Sequence edits to a nanobody against BamE

The target was outer membrane protein assembly factor BamE from Alphaproteobacteria.

Target sequence: MRHALIITAAAMALAACATSEGYRQQTEQFLGAHADTLIVEFGSPMSRDRLSDGSEVWTYQSRERRFQPGGYRSVPRERRITYRDSEGRRRERTEQYTDTVYEPPREWTVECETRFILSPDRRVTDFRFQGEGCVAPEIY

Starting nanobody, numbered sequentially along the chain: QLQLVESGGGLVQAGGSMRLSCAASRNIKYLEVGWHRQAPGKQRELVAKIYLTSFDYADSVKGRFTISRDNTKNTVYLQMNSLKVEDTAVYYCAAKNFMIRKEYWGQGTQVTVSS

Here is the predicted structure of the unmutated complex.
């Protein structure tokens, strides 16, 4: 058993460190599984290709749209203010203030393609994956 | 299509114990399953999760809460001991499938800890 991850309240994302190695570790759990397991767990593949030796390649693809809403961020700034004192003299001072900066919303898509190689009796013998979205927490 | 149903919530006095159950409509062996909670006026936070052989707990519950899984019953449990008033929240069961990038959430069960 690998060490348990400690996640603070402020950093309680589902995946403290989601990596491609974690995706490989998750996916290797299906080696030797019957294709029915893939259907139950992931649904029908996007495509199925039969090879000349009777094996098959099942392709799964996922997309996730990531959205970061726009908002305002406070930044500290300084400015010089000119004013006249009670005696009419021109004075200058530095004033600290908080400026508001708009950050526009961001939206992007991550993709992951996973191909399972199935033996002629429909058991998973190998897999390949590619794409920015092929990440999962590592298993220790 | 996965349904999660929580049970076991209710009223308990501080210092007491309670066990929550999350029954899944099908096999959860390959999923990350966990408990989250949301107190009134606060953001939802992770309490505990189990994924394959790994376990994680929020610092605020370590040593008091234990997550466990029974794959033959498709059920995940949260044993809560030494309950505090600040543990009062709606507790949600959630599961995540990293290959198809789907999350599944239960309806929540209220846990109220009285002093």
């Amino acid at each position: 058993m690998r060490h348990a991850l400690i996640i603070t309240a402020a950093a309680m994302a589902l995946a403290a460190c989601a990596t491609s190695e974690g995706y490989r570790q998750q996916t290797e759990q299906f080696l030797g599984a019957h294709a029915d397991t893939l259907i139950v767990e992931f649904g029908s593949p996007m495509s199925r290709d039969r090879l000349s030796d009777g094996s098959e390649v099942w392709t799964y693809q996922s997309r996730e749209r990531r959205f970061q809403p726009g908002g305002y961020r406070s930044v500290p700034r300084e400015r010089r203010i000119t004013y006249r004192d009670s005696e009419g003299r021109r004075r200058e001072r530095t004033e600290q203030y908080t400026d508001t900066v708009y950050e526009p919303p961001r939206e992007w898509t991550v993709e992951c393609e996973t191909r399972f190689i199935l033996s002629p009796d429909r058991r998973v013998t190998d897999f390949r994956f590619q794409g920015e979205g092929c990440v999962a927490p590592e298993i220790y | 299509q996965l349904q999660l149903v929580e049970s076991g919530g209710g009223l308990v006095q501080a210092g007491g114990s309670m066990r929550l159950s999350c029954a899944a409509s099908r096999n959860i062996k390959y999923l990350e399953v966990g408990w989250h909670r949301q107190a009134p006026g606060k953001q939802r936070e992770l309490v505990a999760k189990i994924y394959l052989t790994s376990f994680d707990y929020a610092d605020s519950v370590k040593g008091r809460f234990t997550i466990s899984r029974d794959n033959t019953k498709n059920t995940v449990y949260l044993q809560m001991n030494s309950l505090k008033v600040e543990d009062t929240a709606v507790y949600y069961c959630a599961a995540k499938n990293f290959m198809i990038r789907k999350e599944y959430w239960g309806q929540g069960t209220q846990v109220t800890v009285s002093s």

All structures and binding effects here were predicted by computation, and none was measured.

Round 1. The binder edits were S to W at position 54, M to Y at 99 and I to Q at 100. Predicted binding remained comparable. W54 rested against target L14 and P137, and Y99 added a hydrogen bond to target T27. However, Q100 only grazed target F42, and in the shifted pose binder R26 lost its salt bridge to target E41. Gains and losses may have cancelled, and the starting design remained the parent sequence.

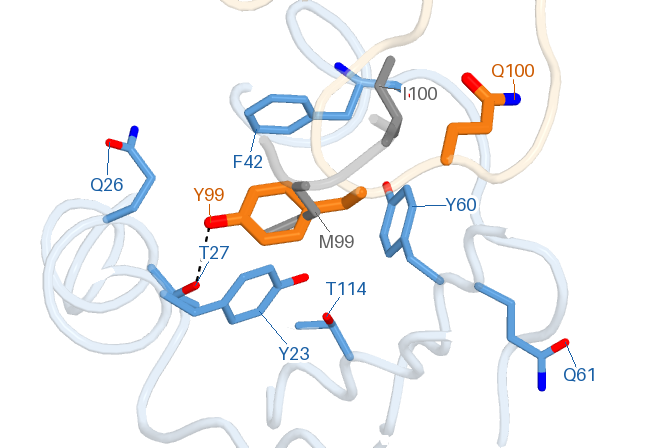
M to Y at 99 and I to Q at 100 near target Y23, T27 and F42, with old side chains gray, new ones orange and target residues blue. The close-ups each come from a single predicted structure, whose polar contacts are dashed; a bond that most other predictions lack is treated as absent in the text.

Round 2. With R to H at position 101, modelled binding held. Histidine replaced the salt bridge to target E64 with a hydrogen bond and kept the bond to the target G133 backbone. Removing arginine's positive charge from beside target R66 may have offset the lost bridge. The edit was not kept.

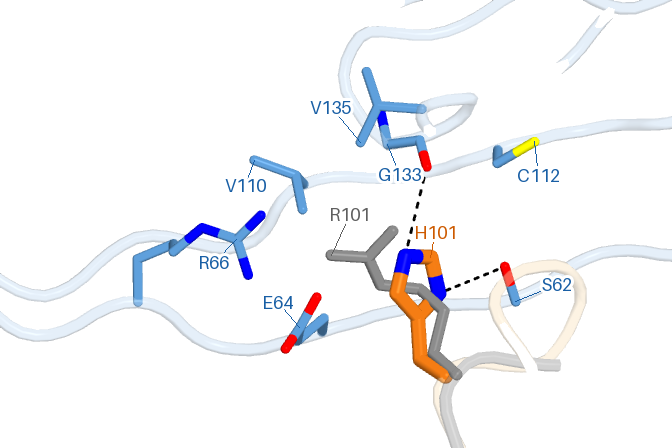
R to H at 101 near target E64, R66 and G133.

Round 3. The T to M edit at position 53 seemed to do nothing for predicted binding. Threonine had only brushed target I139, and methionine found no lasting partner. The pose shifted, with binder F98 leaving target P137 for Y23, Q26 and F30, but the parent sequence stayed.

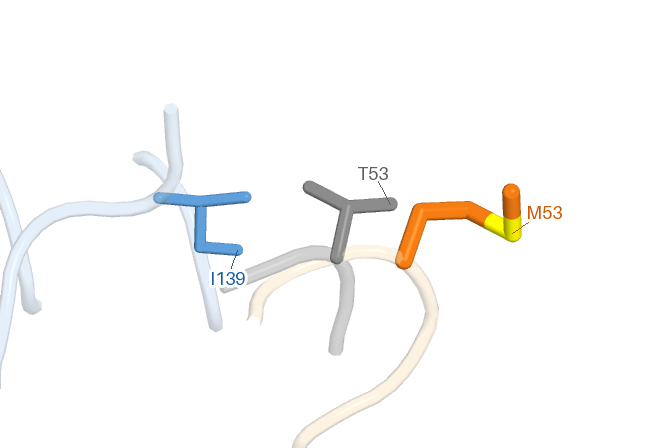
T to M at 53 near target I139.

Round 4. After F to L at position 98 and M to F at 99, predicted binding deteriorated. In the parent sequence, F98 lay against target A136 and P137, while M99 nestled among target Y23, T27, F42 and F116. The variant could not be placed reliably, leaving the cause unclear, especially as a ring at 99 had been tolerated in round 1. Both edits were dropped.

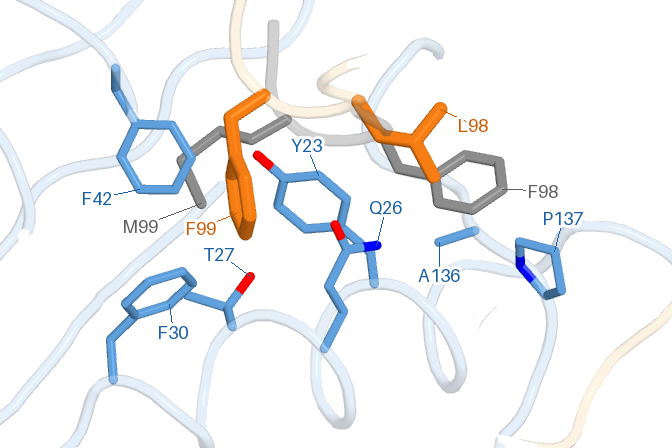
F to L at 98 and M to F at 99 near target Y23, F42 and P137.

Round 5. With S to M at position 54 and R to S at 101, computed binding improved. Where serine had hardly reached the target, M54 stretched along target P137, E138, I139 and Y140. S101 hydrogen-bonded to target S62, and binder K96 took over the salt bridge to target E64. Added packing and less repulsion from target R66 were both plausible contributors. This variant became the parent sequence.

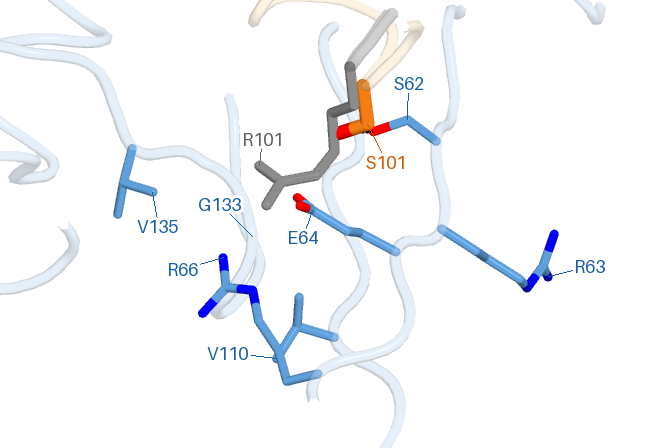
R to S at 101 near target S62, E64 and R66.

Round 6. Together, Y to R at position 30, M to V at 54 and F to L at 98 seemed to hurt predicted binding badly. Binder Y30 had covered target Q29, F30 and E41, while M54 and F98 both met target P137. Removing two rings and shortening the methionine may have cost nonpolar contact, though no trustworthy pose emerged to show it. The parent sequence was retained.

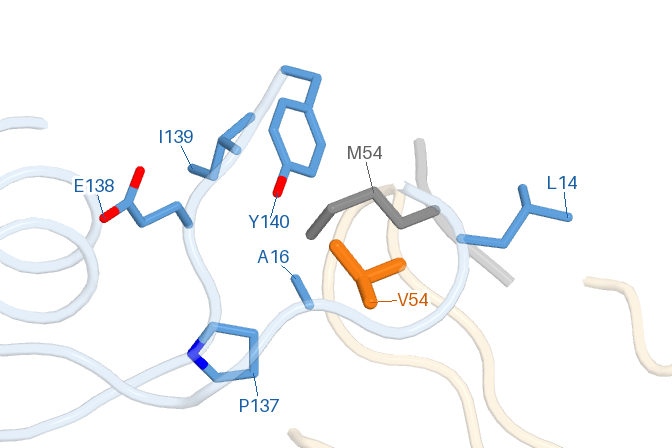
M to V at 54 near target P137, E138, I139 and Y140.

Round 7. After Y to R at position 30, N to Q at 97 and S to Y at 101, modelled binding deteriorated sharply. Binder N97 had touched target F42 and hydrogen-bonded to the E41 backbone, a geometry that a longer amide might spoil. The edits also removed the ring at 30 and the serine bonded to target S62. With the new pose uncertain, no single edit could be blamed, and none was kept.

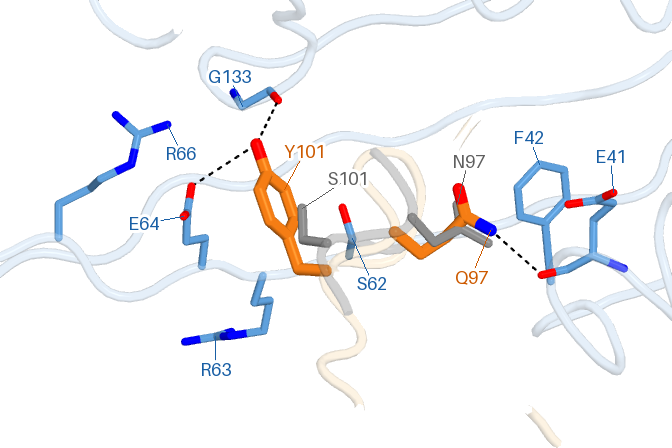
N to Q at 97 and S to Y at 101 near target E41, F42 and S62.

Round 8. With Y to F at positions 30 and 51 and I to T at 100, predicted binding improved. Binder F30 stayed against target Q29 and F30. F51 gave up tyrosine's hydrogen bond to target Q26 and lay on A136 and P137, while T100 met target Y60 instead of F42. As the pose shifted, binder L52 gained target Q26 and P137, and binder F98 gained target Y23, although packing on target E138 and I139 was lost. Neither tyrosine hydroxyl therefore appeared essential. All three edits entered the parent sequence.

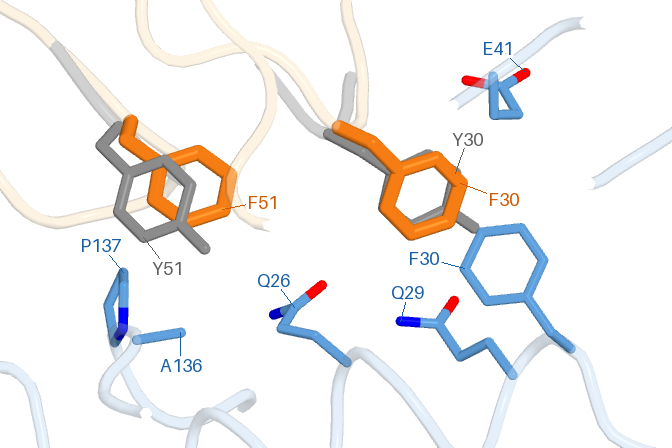
Y to F at 30 and 51 near target Q26, Q29, F30 and P137, with the old binder overlaid on the new pose.

Round 9. The combination of F to L at position 30, M to P at 54 and F to Y at 98 seemed to hurt computed binding greatly. L30 lost target Q29, P54 lost methionine's contacts with target A18 and P137, and binder L52 left target Q26. Y98 added hydrogen bonds to target Q26 and T27, but these apparently could not make up for the lost packing. The variant was set aside.

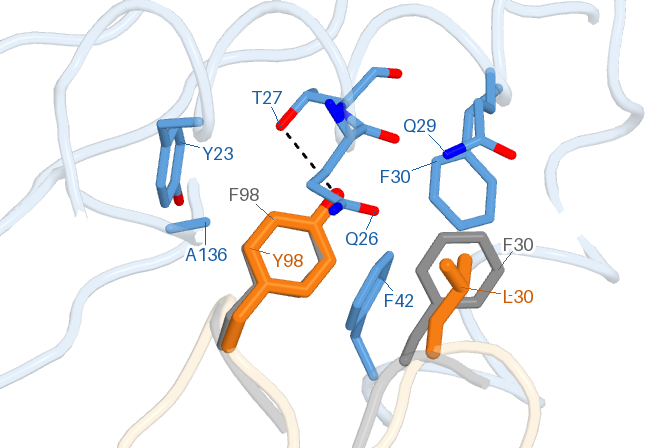
F to L at 30 and F to Y at 98 near target Q26, T27, Q29 and F30.

Round 10. After F to G at position 55, predicted binding remained comparable. Removing the ring ended its contact with target L14, while binder M54 picked up target C17. The L14 contact thus seemed dispensable, but the parent sequence kept F55.

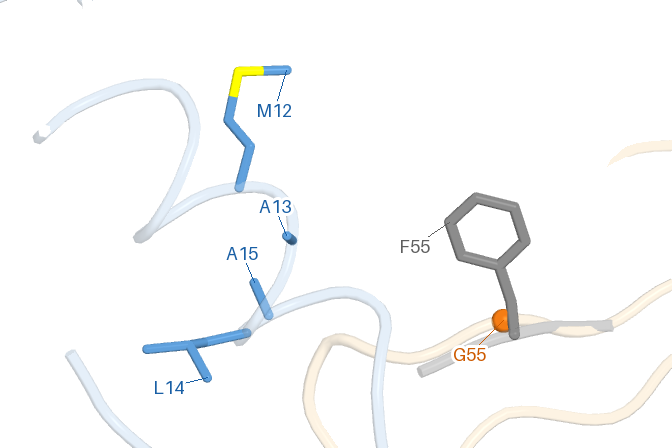
F to G at 55 near target A13, L14 and A15.

Round 11. With F to E at position 30, F to L at 55 and N to Q at 97, modelled binding worsened severely. The old side chains had met target Q29 and F30, L14, and F42, respectively, and the new ones could not be located with confidence. A carboxylate would probably sit poorly beside the target's nonpolar F30 and acidic E41, though that edit was not tested alone. None carried forward.

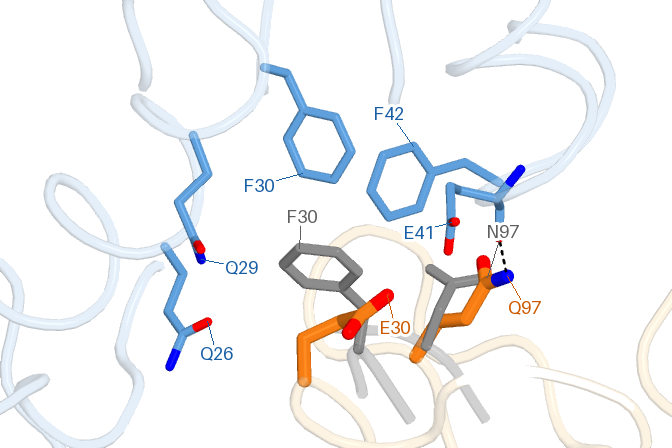
F to E at 30 and N to Q at 97 near target F30, E41 and F42.

Round 12. The L to N edit at position 31 seemed to help predicted binding greatly. Neither side chain made steady contact with the target. Elsewhere, binder F30 gained packing on target E41, and binder T53 and N97 gained hydrogen bonds to the backbones of target E138 and E41, respectively. Binder F51 lost target A136, and S101 lost a bond to the target R63 backbone. The benefit was presumably indirect, perhaps through the shape of the CDR1 loop. N31 joined the parent sequence.

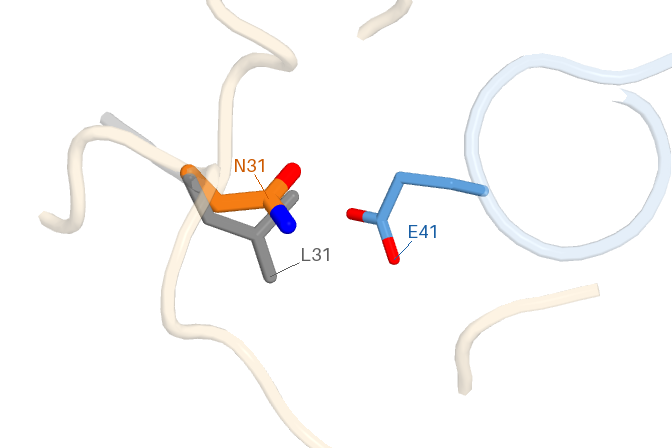
L to N at 31, shown with target E41.

Round 13. After M to L at position 54 and T to A at 100, computed binding deteriorated steeply. M54 had leaned on target P137, and T100 on target F42. Branched leucine may have fitted less well, or alanine may have been too short, but there was no dependable pose to tell which. Both edits were discarded.

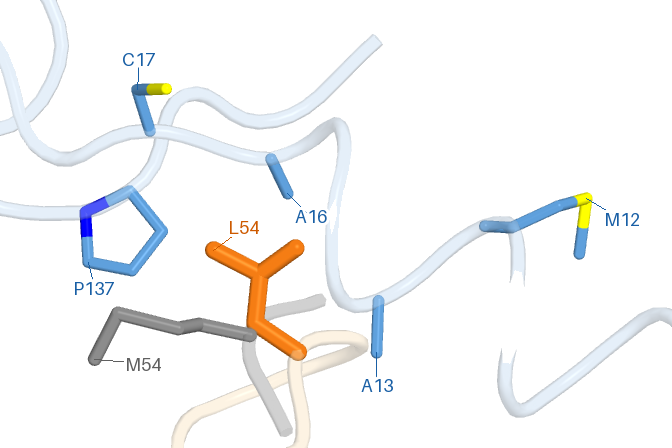
M to L at 54 near target A16, C17 and P137, with the variant overlaid on the parent sequence's pose.

Round 14. With T to D at position 53 and N to W at 97, predicted binding worsened greatly. Both old residues had hydrogen-bonded to the target backbone, at E138 and E41, respectively. Aspartate might be repelled by target E138, and tryptophan might crowd target F42, although the variant's placement was unresolved. The parent sequence stood.

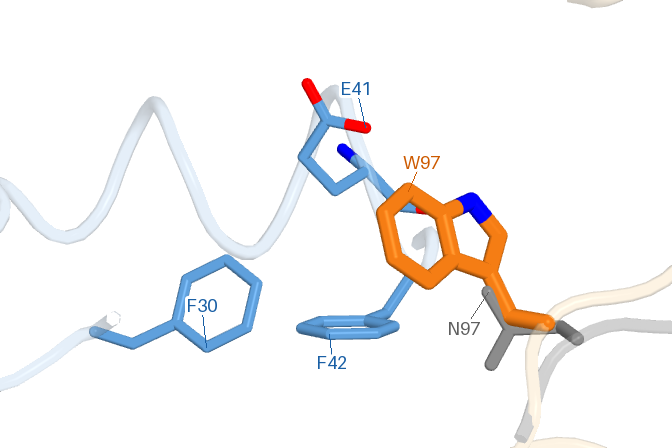
N to W at 97 near target F30, E41 and F42.

Round 15. Combining F to N at position 51, F to V at 55 and D to K at 56 seemed to hurt modelled binding severely. N51 still touched target P137, but binder L52 and M54 both lost it, and neither V55 nor K56 engaged the target steadily. New contacts with target I139 and F30 apparently did not compensate. The ring at 51 may have helped organize the packing around that proline. The edits were not kept.

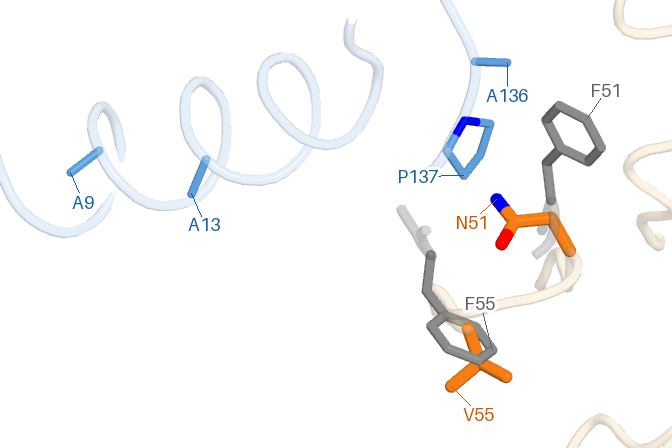
F to N at 51 and F to V at 55 near target A13, A136 and P137.

Round 16. After K to R at position 29, M to I at 99 and S to I at 101, predicted binding deteriorated sharply. R29 lost lysine's hydrogen bond to target Q29. I99 kept target F42, Y60, T114 and F116 but missed Y23 and T27, plausibly for lack of reach. Although I101 added target S62, binder F30 lost target E41 and T53 lost its bond to target E138. The parent sequence was unchanged.

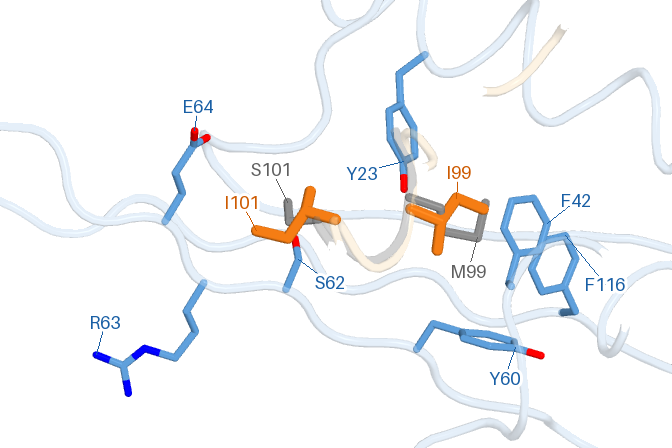
M to I at 99 and S to I at 101 near target Y23, F42, S62 and E64.

The best design came from round 12 and was predicted to bind far better than the start, with a confidently modelled interface. It carried F30, N31, F51, M54, T100 and S101.

Its sequence: QLQLVESGGGLVQAGGSMRLSCAASRNIKFNEVGWHRQAPGKQRELVAKIFLTMFDYADSVKGRFTISRDNTKNTVYLQMNSLKVEDTAVYYCAAKNFMTSKEYWGQGTQVTVSS

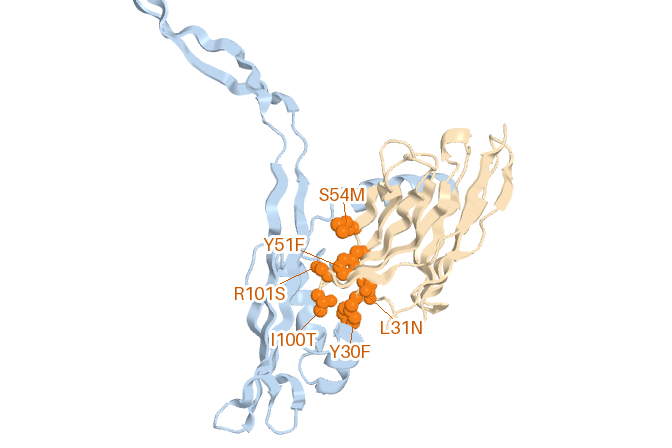
The whole final complex, with the target pale blue, the binder pale orange and side chains that differ from the start as orange spheres.

For this target, the predictions favored a CDR3 that filled the aromatic patch around target Y23, F42, Y60 and F116, using phenylalanine at binder position 98 and a long side chain such as methionine at 99. Alongside, they favored N97 bonded to the target E41 backbone, threonine at 100 and a small polar residue at 101, with binder R26 and K96 pairing with target E41 and E64. In CDR1, they favored an aromatic ring at 30 and asparagine over leucine at 31, the only gain traced to a single edit. In CDR2, they favored nonpolar F51, L52 and M54 around target P137. They disfavored variants with a charge or leucine at 30, asparagine at 51, valine, leucine or proline at 54, a larger residue at 97, a replacement for F98, isoleucine or phenylalanine at 99, alanine at 100, or tyrosine or isoleucine at 101. Each of those edits came with others, so its individual cost remained uncertain.